# A nanobody at the surface of a tRNA deaminase

The site considered here mixes hydrophobic side chains, charged groups and exposed backbone. A binder has to cover nonpolar surface while offering partners to any polar groups it takes out of water. The target is tRNA(adenine(34)) deaminase from an unclassified Hydrogenobaculum, and the binder is a nanobody. Every structure and binding outcome below is a computational prediction, and none comes from an assay.

Target sequence: MQIEYIEQKLLELCKEAIAQDRIPVSAVVTKNDEIVSWAFNGIKSIEHAEIIALEKAMNVLNAKRLDGCNIYVSLEPCPMCTYAISLARIEKVYFFSLDDKKGAILSNANIIDHFELKLKWEYKKNSDFENMLKGYFKNKRRLTVLK

Starting nanobody: EVQLQASGGGLVQAGGSLRLSCAASGRISDNDAVAWFRQAPGKEREFVTAIYWVTGRTSYTDSVKGRFTISRDNAKNTVYLEMNSLKPEDTAVYYCATGNMSGGARPYKEEYYDYWGQGTQVTVSS

Predicted starting complex, target first:
Amino acid sequence: MQIEYIEQKLLELCKEAIAQDRIPVSAVVTKNDEIVSWAFNGIKSIEHAEIIALEKAMNVLNAKRLDGCNIYVSLEPCPMCTYAISLARIEKVYFFSLDDKKGAILSNANIIDHFELKLKWEYKKNSDFENMLKGYFKNKRRLTVLK
Amino acid sequence: EVQLQASGGGLVQAGGSLRLSCAASGRISDNDAVAWFRQAPGKEREFVTAIYWVTGRTSYTDSVKGRFTISRDNAKNTVYLEMNSLKPEDTAVYYCATGNMSGGARPYKEEYYDYWGQGTQVTVSS
Repeated sequence: MQIEYIEQKLLELCKEAIAQDRIPVSAVVTKNDEIVSWAFNGIKSIEHAEIIALEKAMNVLNAKRLDGCNIYVSLEPCPMCTYAISLARIEKVYFFSLDDKKGAILSNANIIDHFELKLKWEYKKNSDFENMLKGYFKNKRRLTVLK
Repeated sequence: EVQLQASGGGLVQAGGSLRLSCAASGRISDNDAVAWFRQAPGKEREFVTAIYWVTGRTSYTDSVKGRFTISRDNAKNTVYLEMNSLKPEDTAVYYCATGNMSGGARPYKEEYYDYWGQGTQVTVSS
């Protein structure tokens, strides 16, 4: 399964998130080059796409851990999600845009290094994800002003 | 295929300052870090500081925190090390290096750095 196919799935999930008035962040979990679970941000403050996708993957695989799985995320994971990904024993996290305020791998902190986690990572820039986030928050500010 | 050129070393008195430069030819990847290592006579080479190329996030060894500042200029493909309040124990050959940090790499371990510049000597007299 090529990474570009997963990027397209993540993009479609972000578009679905926007259609439901959710922050357009998406996640996909894979095992053996097959998609196991997917999600976008939920309503509640801790319902990040990564958390939802991890729990779904454990349910689908009937497993307590996700050994041999990878996770793909539209936005650099925050500290909560980075640690959850490591606790789930995900082998590698891929992300396609940076979070300069809350990103926990390359941007604001590197908690993988700080806590000596075994989690591998890779960043591949895809401007579509950053542009969707900017557009979403720009539109939210406009609606807030009108209220 | 990155070539690194370190410069700016010299002789200074304790308490003095120096600014090192590391100019790169070729592309530094978004997953790369650029680091400074140093080797004092008779000692193993040790990590000093690193900067992640795409974000500018930095890491420092404890002995240089507050005295040394690493920075980058993406347009000039150059990394700088501003060294202030220099001490005799900072005397070493300083090397810049770049390497890919994906795949579980750590910026303080020299094994993850594929490309190394020639060193520049820093000597701090008492």

Numbering is sequential along each chain and follows no antibody scheme. Each step makes substitutions in the binder and is compared with the reference, the best design so far. The first reference is the starting nanobody, which the model cannot place reliably on the target.

## The CDR2 and CDR3 loops

Variant T55F/R57Q is predicted to lower affinity. It adds an aromatic ring to CDR2 and removes a positive charge. Neither it nor the reference has a dependable pose, so contacts cannot explain the difference.

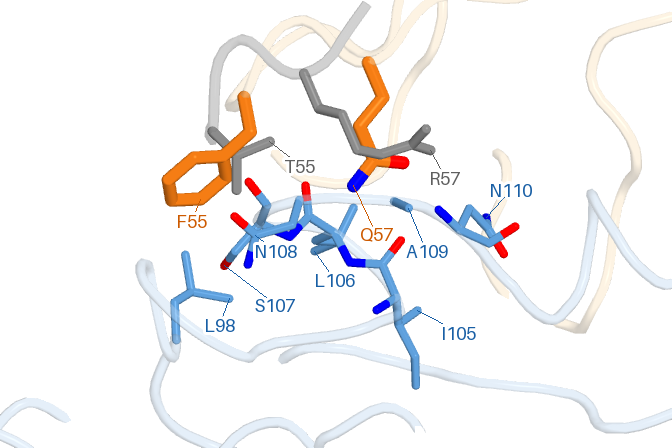
T55F/R57Q near target Leu98 and Ile105 to Asn110, with old side chains in gray, new ones in orange and target residues in blue. Each close-up shows one of several predicted models, with close polar atoms joined by dashes; some don't hold up in repeat predictions, and the text doesn't count them.

Against the reference, S102A/P107D loses on predicted affinity. CDR3 gives up a hydroxyl and trades a rigid proline for an acid. The binding position remains uncertain, and the starting design stays the reference.

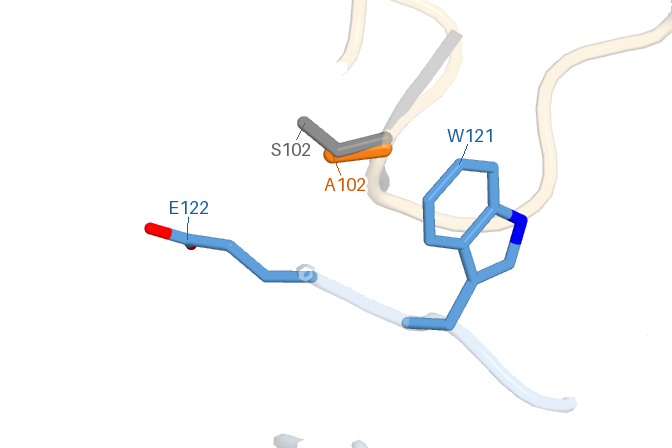
S102A with target Trp121 and Glu122.

Y52F/P107R is expected to strengthen the complex. A defined pose now appears, with binder Phe52 in CDR2 lying against target Leu106, Asn110 and Trp121. Binder Arg107 in CDR3 forms a salt bridge with Asp113, on a target helix. A ring without a hydroxyl plausibly suits the largely nonpolar patch, while arginine complements the acid. The two arrive together, so neither takes sole credit, and both enter the reference.

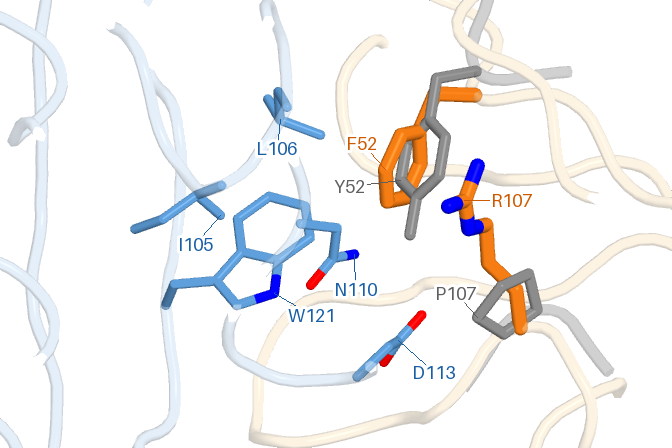
Y52F/P107R with target Ile105, Leu106, Asn110, Asp113 and Trp121.

With F52Y/Y108R, the modelled binder holds the target less firmly. In the reference, binder Phe52 covers the Leu106/Trp121 patch and binder Tyr108 rests against target Asp113. The variant has no reliable placement. Burying the restored hydroxyl may be costly, but the lost ring at 108 could also matter. The pair is dropped.

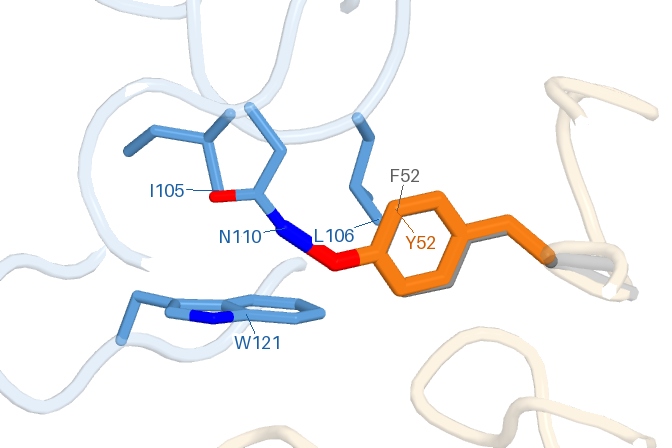
F52Y with target Ile105, Leu106, Asn110 and Trp121.

The model suggests that A105G/R107P leaves affinity lower than before. Binder Pro107 only grazes target Asp113, where arginine made a salt bridge, and Gly105 loses alanine's faint contact with the same acid. Elsewhere, binder Phe52 parts from target Trp121 and binder Arg57 from target Asn108, while binder Ser102 gains packing and a backbone hydrogen bond with Trp121. A pose can thus survive without Arg107, though its charge probably helps. The reference stands.

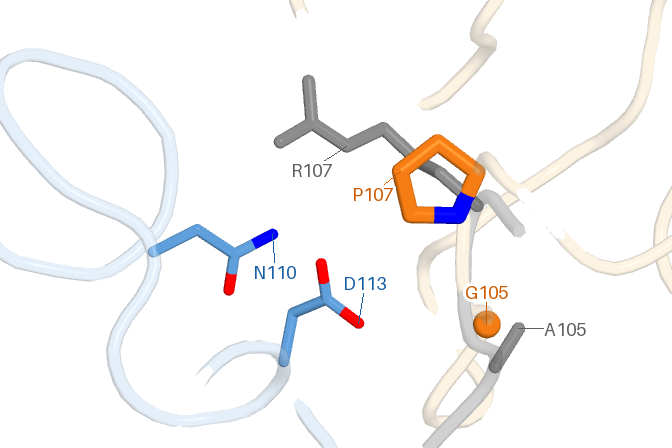
A105G/R107P with target Asn110 and Asp113.

## Around target Trp121 and Leu98

The F52S/S102L variant's predicted grip is much looser than the reference's. Serine is too small to cover the surface under binder Phe52, and leucine replaces the small polar side chain beside target Glu122. Either could account for the loss of a defined pose, and neither is kept.

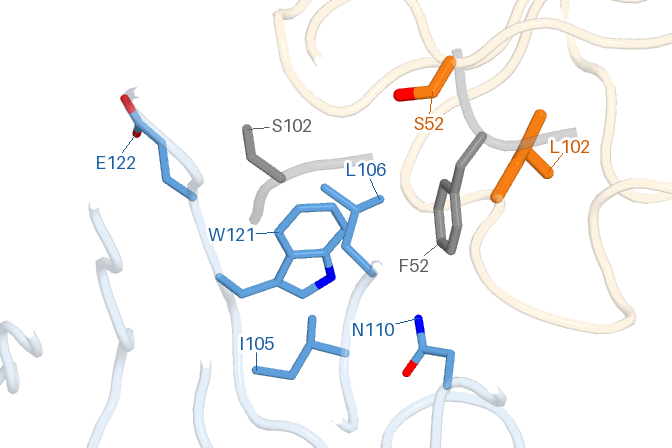
F52S/S102L with target Ile105, Leu106, Asn110, Trp121 and Glu122.

Variant F52I/G103S is computed to lower affinity sharply. Isoleucine keeps binder position 52 hydrophobic but lacks a flat face for target Trp121. Serine restricts the CDR3 backbone where Gly103 hydrogen-bonds to the main chain of that tryptophan. The pose becomes uncertain, the causes cannot be separated, and the pair is set aside.

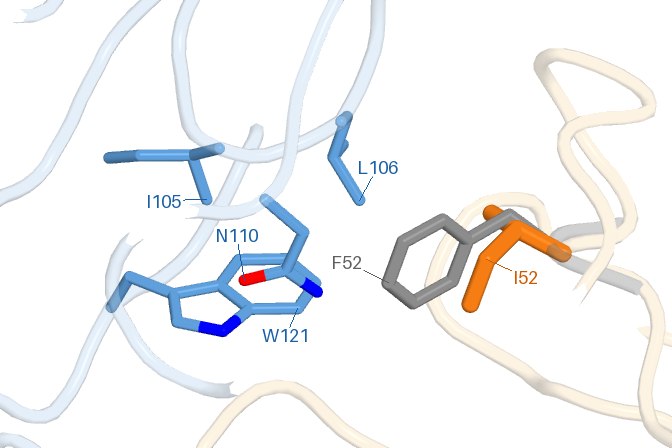
F52I with target Ile105, Leu106, Asn110 and Trp121.

Against the reference, V54G loses heavily on predicted affinity. Binder Val54 in CDR2 contacts target Leu98, and with glycine the model no longer settles on a pose. This lone substitution shows that the valine matters here, probably through hydrophobic contact, restraint of the loop, or both. Val54 stays.

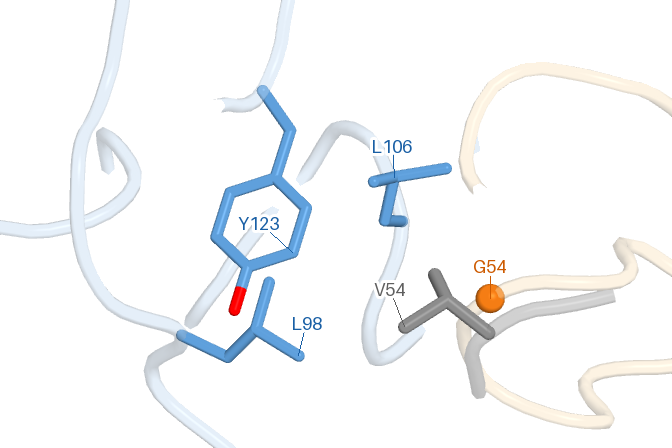
V54G with target Leu98, Leu106 and Tyr123.

V54I/Y108L is expected to weaken the complex greatly. Isoleucine adds a carbon where binder Val54 meets target Leu98, and leucine replaces the binder ring beside target Asp113. No dependable pose remains. Space at 54 may be tight, but the accompanying substitution leaves that open. The reference is unchanged.

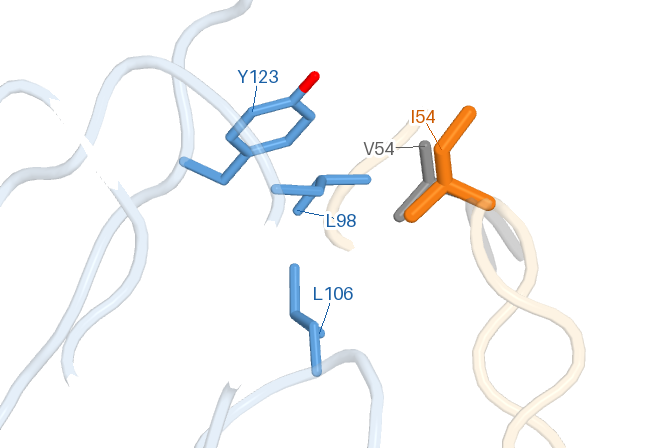
V54I with target Leu98, Leu106 and Tyr123.

With F52V/G103S, the binder is predicted to hold the target far less firmly. The placement is again unresolved, leaving no clear replacement for either the ring contacts of binder Phe52 or the backbone bond of Gly103. Valine may be too short for the patch, although it shares G103S with the isoleucine variant, so neither aliphatic residue is tested alone. Both substitutions are discarded.

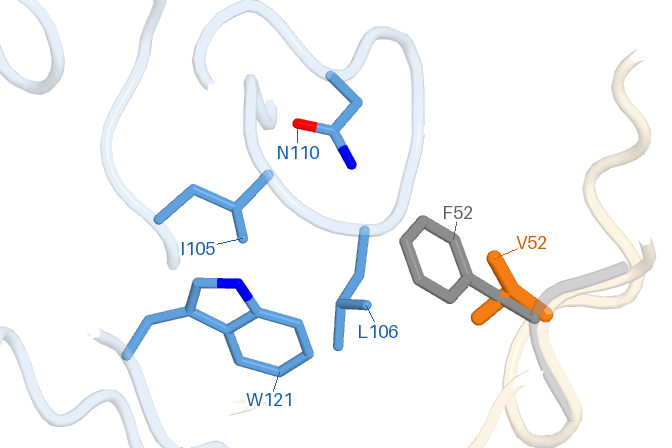
F52V with target Ile105, Leu106, Asn110 and Trp121.

## The target loop from Leu106 to Ala109

The model suggests that R57L/G103T leaves affinity much higher than before. Binder Arg57 lay against target Asn108 and Ala109 and hydrogen-bonded to the Asn108 backbone. Leu57 gives up that bond, keeps both neighbors and also reaches target Leu106. Binder Thr103 loses glycine's backbone bond to target Trp121 and only brushes target Lys120, so that bond is dispensable in this setting. Better nonpolar coverage of Leu106 is a reasonable explanation, though threonine may contribute by shaping CDR3. Both substitutions join the reference.

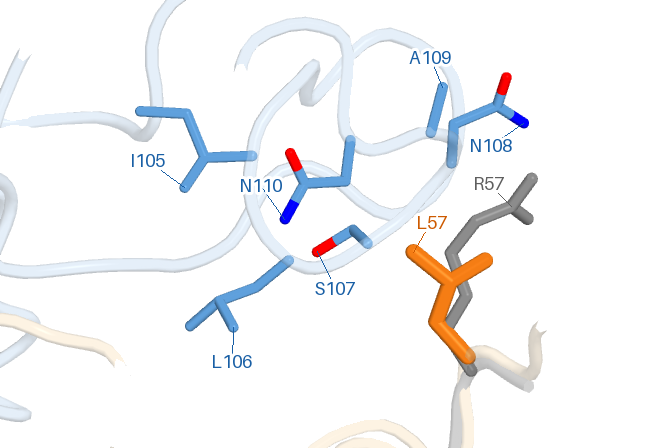
R57L with the target loop from Ile105 to Asn110.

The D30G/L57V variant's computed grip is far looser. The shorter binder Val57 meets target Ser107 and Asn108 but misses Leu106 and Ala109. In CDR1, Asp30 rested against target Tyr123, whereas glycine only skims Tyr123 and Leu106. Binder Asn31 gains contact with target Glu122, and binder Ser102 a backbone bond to target Trp121, but these apparently cannot offset shortening both side chains. The reference holds.

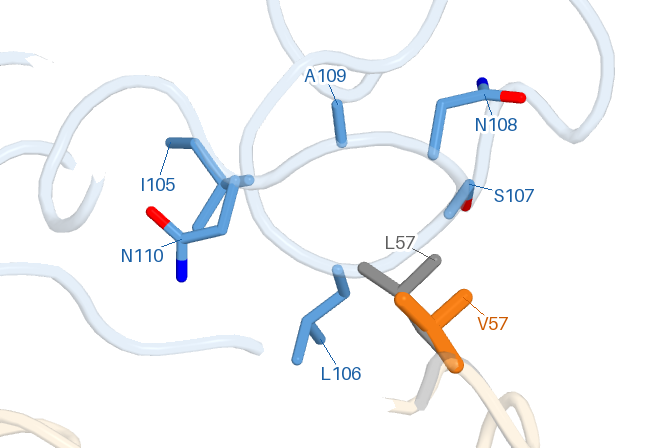
L57V with the target loop from Ile105 to Asn110.

## Target Asp113 and the neighboring strand

Variant G104A/Y108D is predicted to be strongly affinity-lowering. Binder Tyr108 lightly touched target Asp113 and Glu116, while Asp108 makes no lasting contact and may be repelled by those acids. At binder position 104, a slight contact shifts from target Lys120 to Trp121. Binder Arg106 loses its hydrogen bonds to the backbone of target Glu116 and Leu117, and binder Ser102 gains the backbone bond to Trp121. This suggests a displaced CDR3, and the variant is dropped.

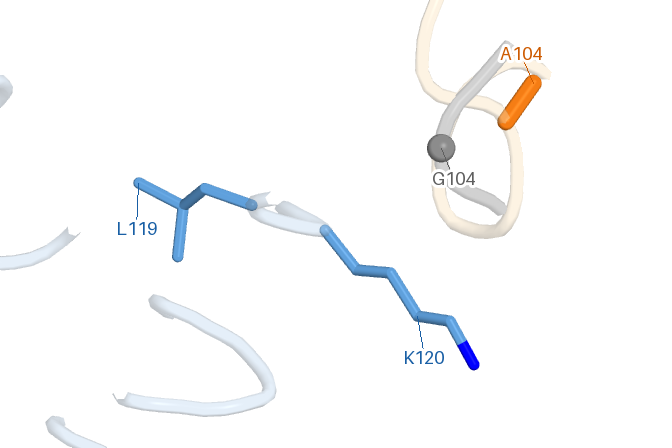
G104A with target Leu119 and Lys120.

Against the reference, T55S/S102Q loses by a wide margin in predicted affinity. Binder Ser55 keeps threonine's contact and backbone hydrogen bond with target Leu106 but no longer reaches target Leu98 or Ser107. Binder Gln102 keeps serine's contact with target Glu122 and adds hydrogen bonds to that residue and to the Trp121 backbone. Threonine's methyl group may be worth more than these bonds, or glutamine may carry a cost of its own. Neither is retained.

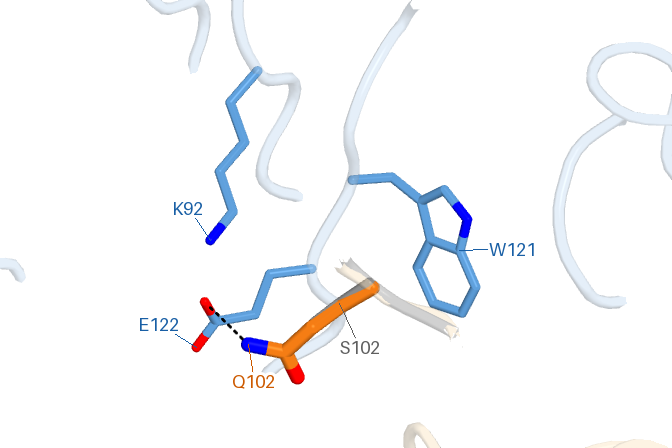
S102Q with target Lys92, Trp121 and Glu122.

Y112D is expected to strengthen the complex. Neither tyrosine nor aspartate at this CDR3 position makes sustained contact with the target, so the effect appears indirect. Binder Arg106 gains a salt bridge with target Asp113 and gives up its bond to the target Glu116 backbone. The new acid may reorganize the loop, though the contacts do not show how. Asp112 enters the reference.

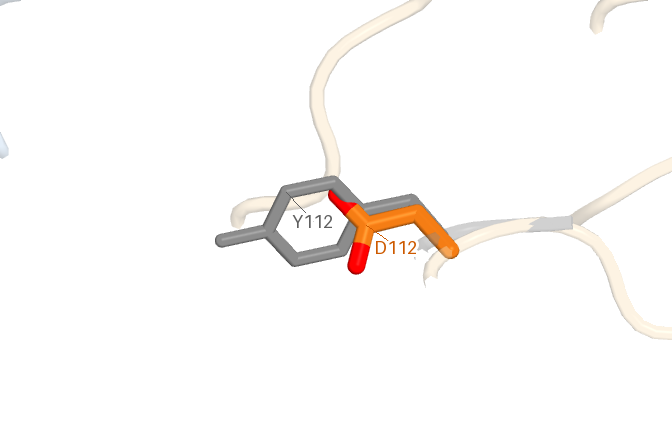
Y112D, with no target residue near enough to be drawn.

With G104E/Y108R, the modelled binder holds the target much less firmly. Binder Glu104 loses glycine's light contact with target Lys120 and forms no salt bridge in its place. Binder Arg108 merely grazes target Asp113, where tyrosine sat closely, and binder Arg106 and Arg107 both lose their salt bridges to it. A third consecutive arginine may crowd the others, or the loop may need glycine's flexibility at 104. Binder Ser102 again gains the backbone bond to target Trp121, but the reference stays.

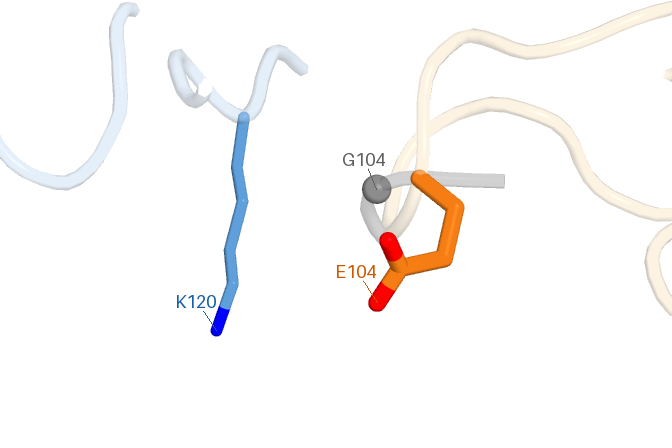
G104E with target Lys120.

## What the predictions favor at this site

The best design carries Y52F/R57L/G103T/P107R/Y112D. It is predicted to bind far better than the starting nanobody, with a confidently modelled interface.

Final nanobody: EVQLQASGGGLVQAGGSLRLSCAASGRISDNDAVAWFRQAPGKEREFVTAIFWVTGLTSYTDSVKGRFTISRDNAKNTVYLEMNSLKPEDTAVYYCATGNMSTGARRYKEEDYDYWGQGTQVTVSS

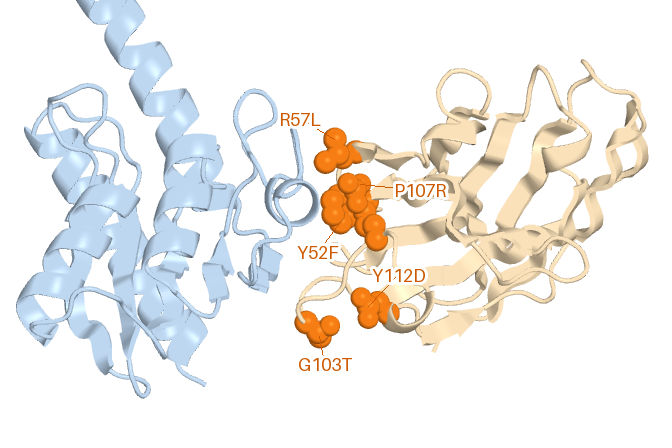
The whole final complex, with the target in pale blue, the binder in pale orange and side chains that differ from the start as orange spheres.

The predictions favor close nonpolar coverage of target Leu106 and its neighbors. In the binder, that means phenylalanine at 52 to reach Trp121, leucine at 57 to span to Ala109, and threonine at 55 to combine packing with a bond to the Leu106 backbone. Binder Val54 is worth keeping, although it is not among the final design's main contacts. Binder Asp30, Asn31, Met101 and Ser102 cover the target strand from Trp121 to Tyr123.

At target Asp113, the favored arrangement is a pair of binder arginines at 106 and 107, with Tyr108 alongside. Arg106 also bonds to the backbone of target Ile112 and Leu117. Binder Asp112 appears to help indirectly, and Thr103 is retained without a separate test.

The predictions argue against shrinking the CDR2 side chains or replacing binder Phe52, Gly104 or Tyr108, although only V54G isolates such a loss. Extra hydrogen bonds are not enough by themselves: every variant that gains the backbone bond from binder position 102 to target Trp121 also loses other contacts and is predicted to bind less well.